# An antibody Fv at the helix and loops of a bacterial monooxygenase

The most distinctive residue of this site was an arginine on a helix, offering a positive charge, a long side chain to pack against and a backbone available for hydrogen bonding. It belonged to the target, an antibiotic biosynthesis monooxygenase from an Alphaproteobacteria bacterium. Nothing here was measured: all structures and binding effects were computational predictions.

Target sequence: MRSAVSCCLPVSNHELIRRTSMPKTALCVEIPVHPEHRDSFEAELKDHAAKTLSGEAGCLQFDAHCSPEDPNLFFIYEVYADHDAITAHRANPQLARYREATADMVIERRVKEWSVL

Starting antibody Fv: VH: DVQLQESGPSLVKPSQTLSLTCSVTGDSGKGWRWSWIRKFPGNRLEYMGFVFDDGYKSYNPSLKSRISITRDTSKNQYYLDLNSVTTEDTATYYCANNIFSYWGQGTLVTVSA VL: DIVLTQSPATLSVTPGNSVSLSCRASQSDDNDLHWYQQKSHESPRLLIKYVLLPDSGIPSRFSGSGSGTDFTLSINSVETEDFGMYFCQQKKNGMLTFGGGTKLEIK

Predicted complex (target, then binder):
């Protein structure tokens, strides 16, 4: 980044949007699963990701990953417009159905919240 | 549908091992997690641990040194062993599936001299 | 560790009236919170799963709400068969914790 653009030039649309936007929130989720459920869990996770992205305007990103080193470990990166968007996500019955469908597949769910800079 | 039944002794002496069996009947519970929960006098519920069909187990840390949960999938039975019991282990013991939509009827175990 | 605080400890209600039972978690979870009813001499009965989802066969007068650390079980138009104990339960970081319960009794 060049500090030479600081003084008399108009800020870019990107920087102006960042100054006026509410802070985005990211969730980093790790999910180890039982091996016999690994393939079924992947299918449920992909379906959940698609429904969350298409059904929630406040969900800006929902990227599911599997570990190349541990086939039974998944990582999900989710981005929400603000905390109200996370509240809406948590109130969505689709989330509850996904949790019910995967309840016996998941060993645990480790979630950490971050602010997007 | 799925039914769970606890069985075992109703009276155990202090310092002994409490051993209970959960028998599961009905439609398949394969691939499910099977849990033990107890209810103390005074209506306090405590989760004890689970076993998964493949032998994976997780225990409440407060019991980890004394508890063993095992299974025999050929008999569709799940077992609780709690070592070195005291009178404070007197409770009604339940087995249940994951998310606890199915519960056994419970068995009262009294620990007394 | 996670502590679930249920309030009130006892709630007296006249049948036909509506009530709300509170469950507060010491740490925010990922909505892995469930509600159970236990009547005298019976096993616990699952009412509401994952904050919102009624279990099969649960009357529509039971509903759940909340998120984060504050959760509510609502019973519209309480019936006489609803009296008994109500427990919330949370799973977080592999730990399952029950609340201390709310006793729902006739006024």
């Amino acid at each position: 980044m060049r500090s030479a653009v600081s003084c008399c030039l108009p800020v870019s649309n990107h920087e102006l949007i960042r100054r006026t936007s509410m802070p985005k929130t990211a969730l980093c989720v790790e999910i180890p699963v039982h091996p016999e459920h690994r393939d079924s869990f992947e299918a449920e996770l992909k379906d959940h990701a698609a429904k969350t992205l298409s059904g929630e305007a406040g969900c800006l990103q929902f990227d599911a990953h599997c570990s190349p080193e541990d086939p039974n470990l998944f990582f999900i990166y989710e981005v929400y417009a603000d905390h109200d968007a996370i509240t809406a996500h948590r109130a969505n019955p689709q989330l509850a159905r996904y949790r019910e469908a995967t309840a016996d597949m998941v060993i645990e769910r480790r979630v950490k919240e971050w602010s997007v800079l | 549908d799925v039914q769970l039944q606890e069985s075992g002794p109703s009276l155990v002496k202090p310092s002994q091992t409490l051993s209970l069996t959960c028998s599961v009947t009905g439609d398949s519970g394969k691939g499910w997690r099977w849990s033990w929960i107890r209810k103390f006098p005074g209506n306090r519920l405590e989760y004890m641990g689970f076993v998964f069909d493949d032998g994976y187990k997780s225990y409440n840390p407060s019991l980890k040194s004394r508890i063993s949960i095992t299974r025999d999938t050929s008999k569709n039975q799940y077992y609780l062993d709690l070592n070195s019991v005291t009178t404070e282990d007197t409770a009604t013991y339940y087995c249940a599936n994951n998310i606890f939509s199915y519960w056994g009827q419970g068995t009262l175990v009294t620990v007394s001299a | 560790d996670i502590v679930l605080t249920q309030s009130p400890a006892t709630l007296s209600v006249t049948p036909g009236n509506s009530v709300s039972l509170s469950c507060r978690a010491s740490q925010s979870d990922d909505n892995d919170l469930h509600w159970y009813q236990q009547k005298s001499h019976e096993s616990p009965r699952l009412l509401i799963k994952y904050v919102l989802l009624p279990d099969s066969g649960i009357p529509s007068r039971f509903s759940g709400s909340g998120s984060g650390t504050d959760f509510t079980l609502s019973i519209n138009s309480v019936e006489t068969e609803d009296f008994g104990m109500y427990f919330c339960q949370q799973k977080k970081n592999g730990m399952l914790t029950f609340g201390g319960g709310t006793k729902l009794e006739i006024k």

Numbering is sequential along each chain, without an antibody scheme. That arginine was Arg99, and the light chain initially covered its helical surroundings, from Arg90 to Glu100. The heavy chain met the target loops carrying His34, Glu36, His37 and Asp104. Each step edited the working design, meaning the best so far, and was compared with it.

## The light chain and the helical face

Step 1 combined light-chain L52Y in CDR-L2 with light-chain G94R in CDR-L3. In this model, the pair appeared to leave the binder far worse at binding. Leu52 had rested on target Ala91, while Gly94 had only grazed target Glu108. The variant could not be placed reliably, so its contacts were unknown. Both edits added bulk, but neither could be blamed individually.

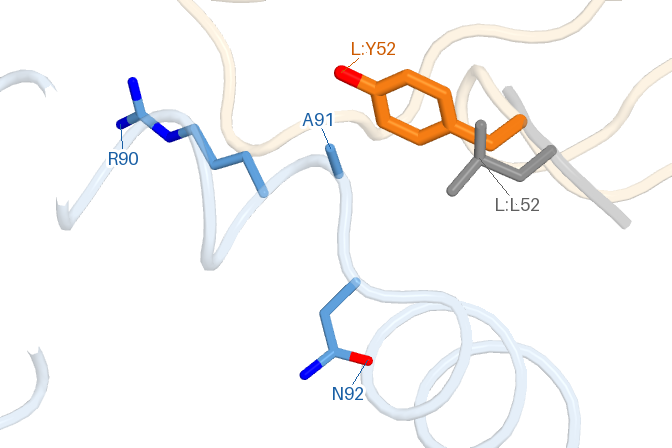
Light-chain L52Y near target Arg90, Ala91 and Asn92, with the old side chain gray, the new one orange and target residues blue. The close-ups each come from a single predicted structure, whose polar contacts are dashed; the text follows the consensus of the predictions, so the two can differ.

Step 2 was light-chain N31I, in CDR-L1. Against the working design, the variant was predicted to bind tighter. Asn31 had packed against target Arg90 and hydrogen-bonded to its backbone. Ile31 gave up that bond but lay against Arg90, Leu95, Ala96 and Arg99. Light-chain Leu52 also reached target Pro93, and heavy-chain Asp53 lost an unfavorable approach to target Glu36, although light-chain Asp30 lost a backbone hydrogen bond to Arg99. A leucine, an alanine and the carbon stems of arginines make a fairly greasy patch, which probably suited isoleucine. N31I was carried forward.

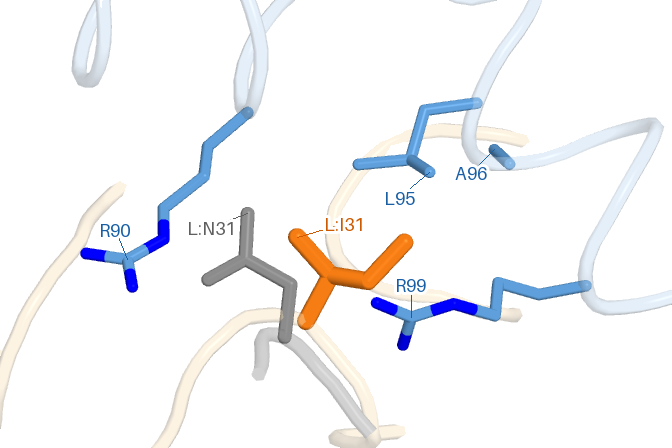
Light-chain N31I with target Arg90, Leu95, Ala96 and Arg99.

Step 3 tried light-chain D30P next door, and predicted affinity fell sharply. Asp30 had formed a salt bridge with target Arg99, and no dependable pose emerged with proline. Proline removes the charge and restricts the backbone, so either a lost ion pair or a distorted CDR-L1 could have been responsible.

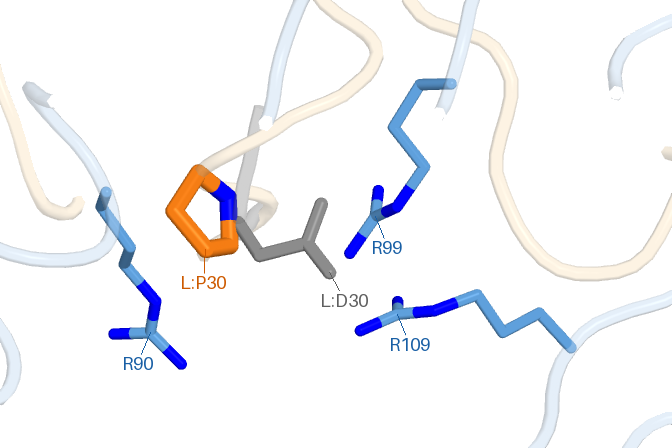
Light-chain D30P, laid onto the earlier design's pose, with target Arg90, Arg99 and Arg109.

Step 4 was light-chain I31K. In silico, affinity declined steeply relative to the working design. Isoleucine had covered the patch between target Arg90 and Arg99, whereas the lysine variant had no trustworthy placement. A positive charge between arginines was plausibly repelled, which would fit a position that accommodated neutral asparagine and preferred isoleucine.

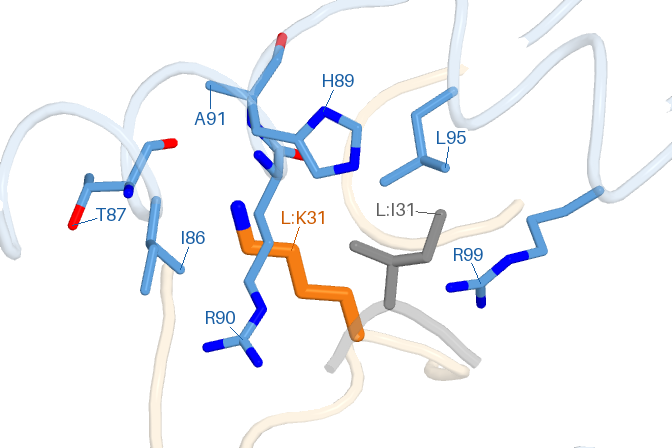
Light-chain I31K, laid onto the earlier design's pose, near target Arg90, Leu95 and Arg99.

## Around the target's Asp104 loop

Step 5 paired heavy-chain F100Y in CDR-H3 with light-chain G94E. The variant showed improved binding in the prediction. Heavy-chain position 100 made no consistent target contact with either ring. Light-chain Glu94 packed against target Glu108, where glycine had made no lasting contact. Bringing like charges together hardly explained the gain, and neither edit was tested alone. Both were kept.

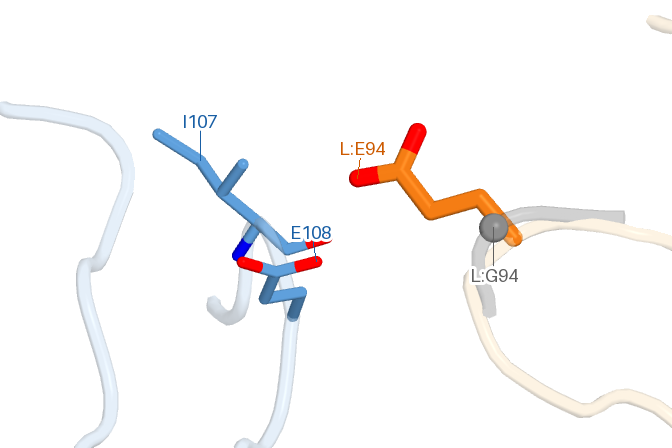
Light-chain G94E with target Ile107 and Glu108.

Step 6, heavy-chain G31V in CDR-H1, likely disfavored complex formation according to the model. Gly31 had brushed target His37 and Asp104, and valine made no persistent contact. Heavy-chain Trp32 gained packing on His37, but heavy-chain Arg33 lost its hydrogen bond to the backbone of target Val106. Glycine may have allowed a loop shape that branched valine resisted, so it stayed.

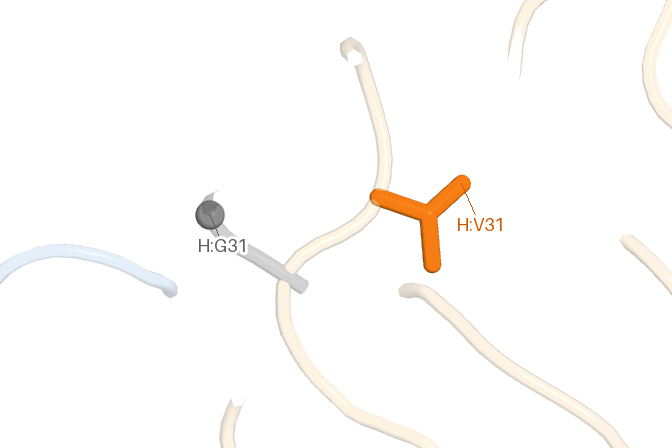
Heavy-chain G31V, with the old binder laid onto the new pose and no target residue close enough to draw.

Step 7 brought together heavy-chain R33K and light-chain L53W, which appeared to leave the modelled binder better at binding. Lys33 preserved arginine's hydrogen bond to the target Val106 backbone and added packing on Asp104. In CDR-L2, Leu53 had touched target Ala96 and Arg97, whereas Trp53 covered Pro93 and Ala96. Some packing disappeared elsewhere: heavy-chain Tyr56 on target Ile107, light-chain Ile31 on Ala96 and light-chain Leu52 on Pro93. Lysine beside an acid and tryptophan against proline were both sensible matches, but their contributions were not separated. Both joined the working design.

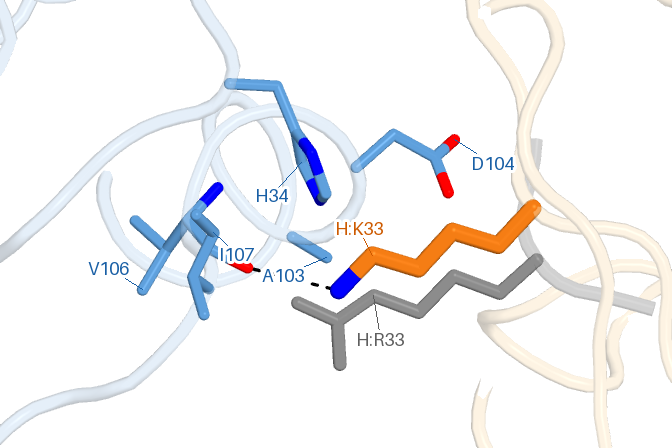
Heavy-chain R33K with target His34, Ala103, Asp104, Val106 and Ile107.

## CDR-H2 and CDR-L2, on either side of the site

Step 8 combined heavy-chain F52L with light-chain N93I, and the variant was computed to bind much more weakly. Phe52, in CDR-H2, had lain against target His34, Glu36 and His37, while Asn93 had scarcely reached target Glu108. With no reliable pose for the variant, the cost of losing an aromatic ring could not be distinguished from that of making a polar position greasy.

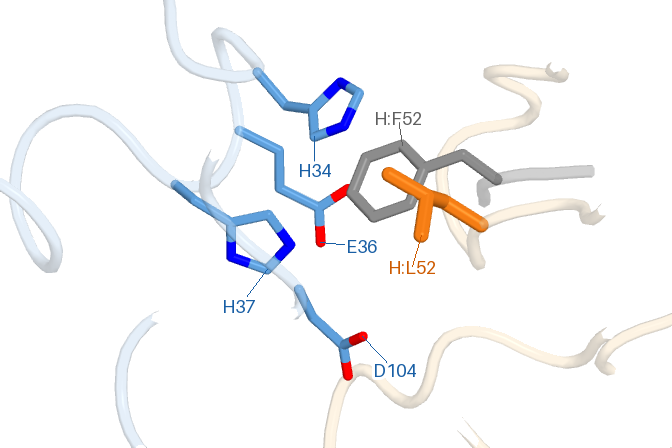
Heavy-chain F52L with target His34, Glu36, His37 and Asp104.

Step 9 was light-chain W53H alone, and predicted affinity dropped heavily. Histidine still touched target Ala96 but lost tryptophan's packing on Pro93. Proline stacks well against a broad aromatic face, and the smaller, more polar ring probably covered this nonpolar spot poorly.

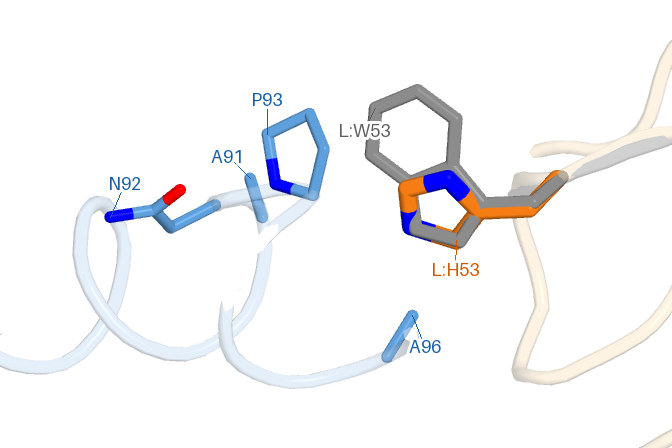
Light-chain W53H with target Ala91, Asn92, Pro93 and Ala96.

Step 10 combined heavy-chain F52L with light-chain W53H. Computed affinity again fell far below that of the working design. His53 reached only target Ala96, and heavy-chain Leu52 kept His34 while losing Glu36 and His37. Since W53H had been very costly by itself, this said little about F52L.

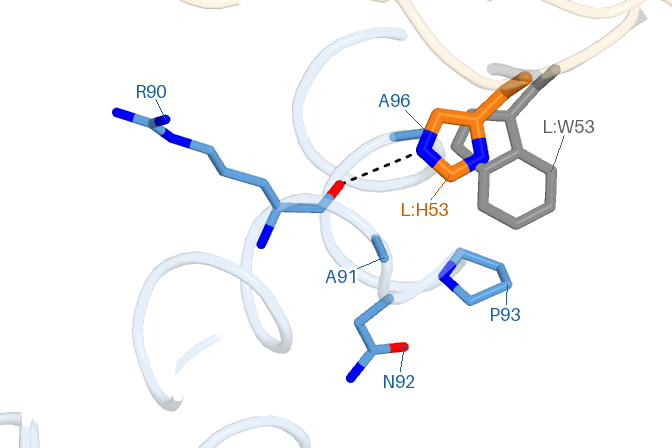
Light-chain W53H with target Arg90, Ala91, Asn92, Pro93 and Ala96.

Step 11 was heavy-chain D54S, in CDR-H2, which showed improved predicted binding. Asp54 had sat at the fringe of target Glu36, acid beside acid, while Ser54 hydrogen-bonded to it. Heavy-chain Lys33 and light-chain Lys91 also gained salt bridges to target Asp104. Replacing a negative charge with a small hydrogen-bond donor probably let this side of the interface settle better. D54S was retained.

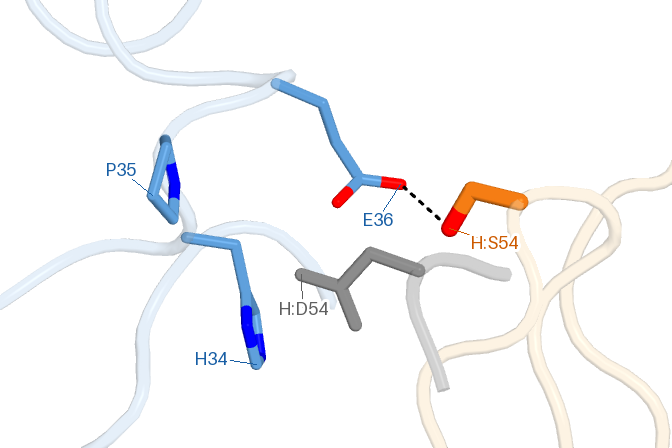
Heavy-chain D54S with target His34, Pro35 and Glu36.

## Aromatic and aliphatic packing across the interface

Step 12 made heavy-chain W32L and F52L together, which likely left complex formation about unaffected in the model. Trp32 had packed on target His37 and Asp104, while Leu32 only skimmed Asp104. Phe52 by then packed only on His34, as did its leucine replacement. Light-chain Lys91 lost its salt bridge to Asp104. The contacts did not explain why these losses cost so little, but neither ring seemed indispensable here. The working design was unchanged.

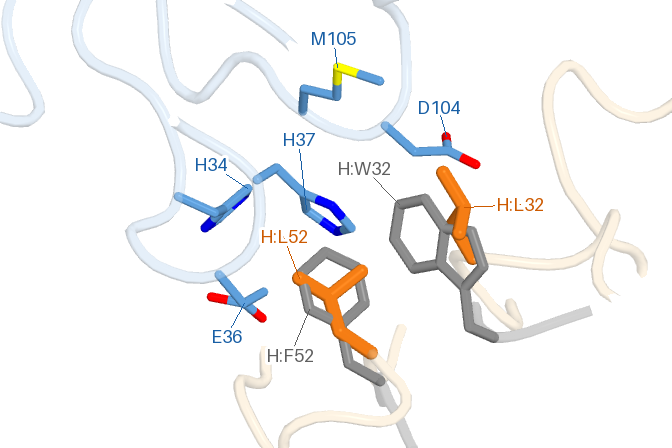
Heavy-chain F52L and W32L with target His34, Glu36, His37, Asp104 and Met105.

Step 13 paired heavy-chain Y56G with light-chain L52I, which appeared to leave the binder far worse at binding in the calculation. Tyr56, in CDR-H2, had packed on target His34, whereas glycine merely approached Glu36. Ile52 retained leucine's contact with target Ala91. Heavy-chain Phe52 gained packing on target Asp104, but heavy-chain Trp32 and light-chain Lys91 lost their interactions with it. Removing tyrosine's ring was a plausible cause, though it was not isolated.

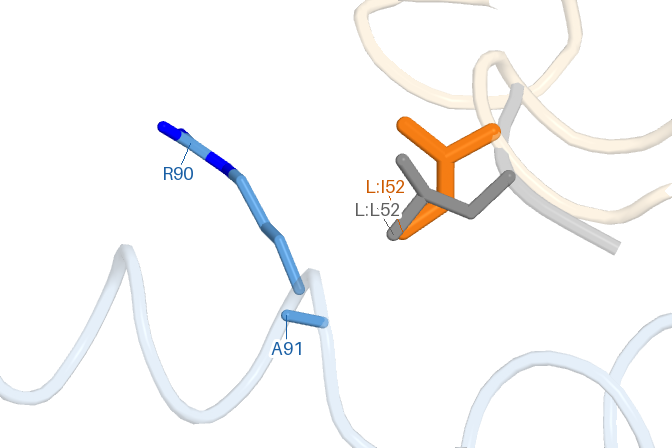
Light-chain L52I with target Arg90 and Ala91.

Step 14 combined heavy-chain F52L with light-chain L52I, and the variant was predicted to bind much more weakly. The edited positions kept their respective target partners, His34 and Ala91. Heavy-chain Asn98 gained a hydrogen bond to target Asp104, but heavy-chain Trp32 left His37 and Asp104, and light-chain Tyr50 lost its bond to the target Arg99 backbone. Because F52L had been tolerated in step 12, suspicion fell on L52I, whose branching near the backbone might have shifted CDR-L2. That remained an inference.

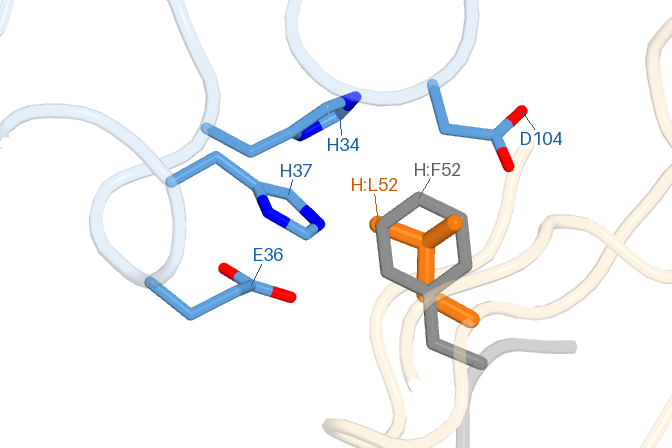
Heavy-chain F52L with target His34, Glu36, His37 and Asp104.

Step 15 was light-chain W53G, and predicted affinity fell markedly. Tryptophan's packing on target Pro93 and Ala96 gave way to no steady contact, and light-chain Lys91 lost its salt bridge to target Asp104. As with histidine, the position seemed to need more hydrophobic surface.

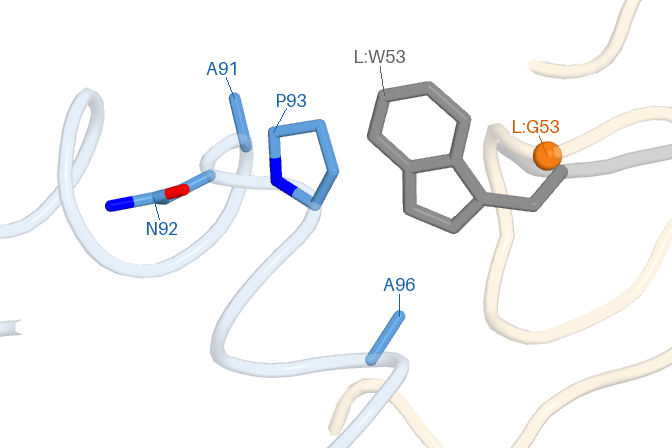
Light-chain W53G with target Ala91, Asn92, Pro93 and Ala96.

## What the target wanted

The best design came from step 11, with a confidently modelled interface and far better predicted binding than the start. It carried heavy-chain R33K, D54S and F100Y, and light-chain N31I, L53W and G94E.

Final sequence: VH: DVQLQESGPSLVKPSQTLSLTCSVTGDSGKGWKWSWIRKFPGNRLEYMGFVFDSGYKSYNPSLKSRISITRDTSKNQYYLDLNSVTTEDTATYYCANNIYSYWGQGTLVTVSA VL: DIVLTQSPATLSVTPGNSVSLSCRASQSDDIDLHWYQQKSHESPRLLIKYVLWPDSGIPSRFSGSGSGTDFTLSINSVETEDFGMYFCQQKKNEMLTFGGGTKLEIK

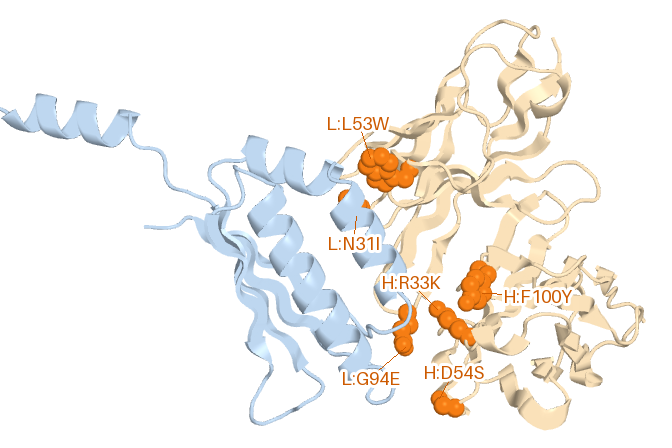
The whole final complex, with the target pale blue, the binder pale orange and side chains that differ from the start as orange spheres.

On the helical face, the predictions favored light-chain Asp30 pairing with target Arg90 and Arg99, hydrophobic Ile31 packing against those arginines and Leu95, and a large nonpolar side chain, Trp53, over Pro93 and Ala96. Light-chain Lys49 paired with target Glu100 and Tyr50 lay along the helix, though neither was varied.

At the loops, they favored heavy-chain Lys33 and light-chain Lys91 beside target Asp104, and a neutral donor, heavy-chain Ser54, at Glu36. Heavy-chain Tyr56 packed on target His34, to which light-chain Glu94 hydrogen-bonded in the final model. Heavy-chain positions 32 and 52 tolerated leucine when changed together.

The predictions argued against proline at light-chain 30, lysine at light-chain 31, histidine or glycine at light-chain 53, valine at heavy-chain 31 and an acid at heavy-chain 54. Less certainly, since their replacements came only in pairs, they favored keeping light-chain Leu52 and heavy-chain Tyr56.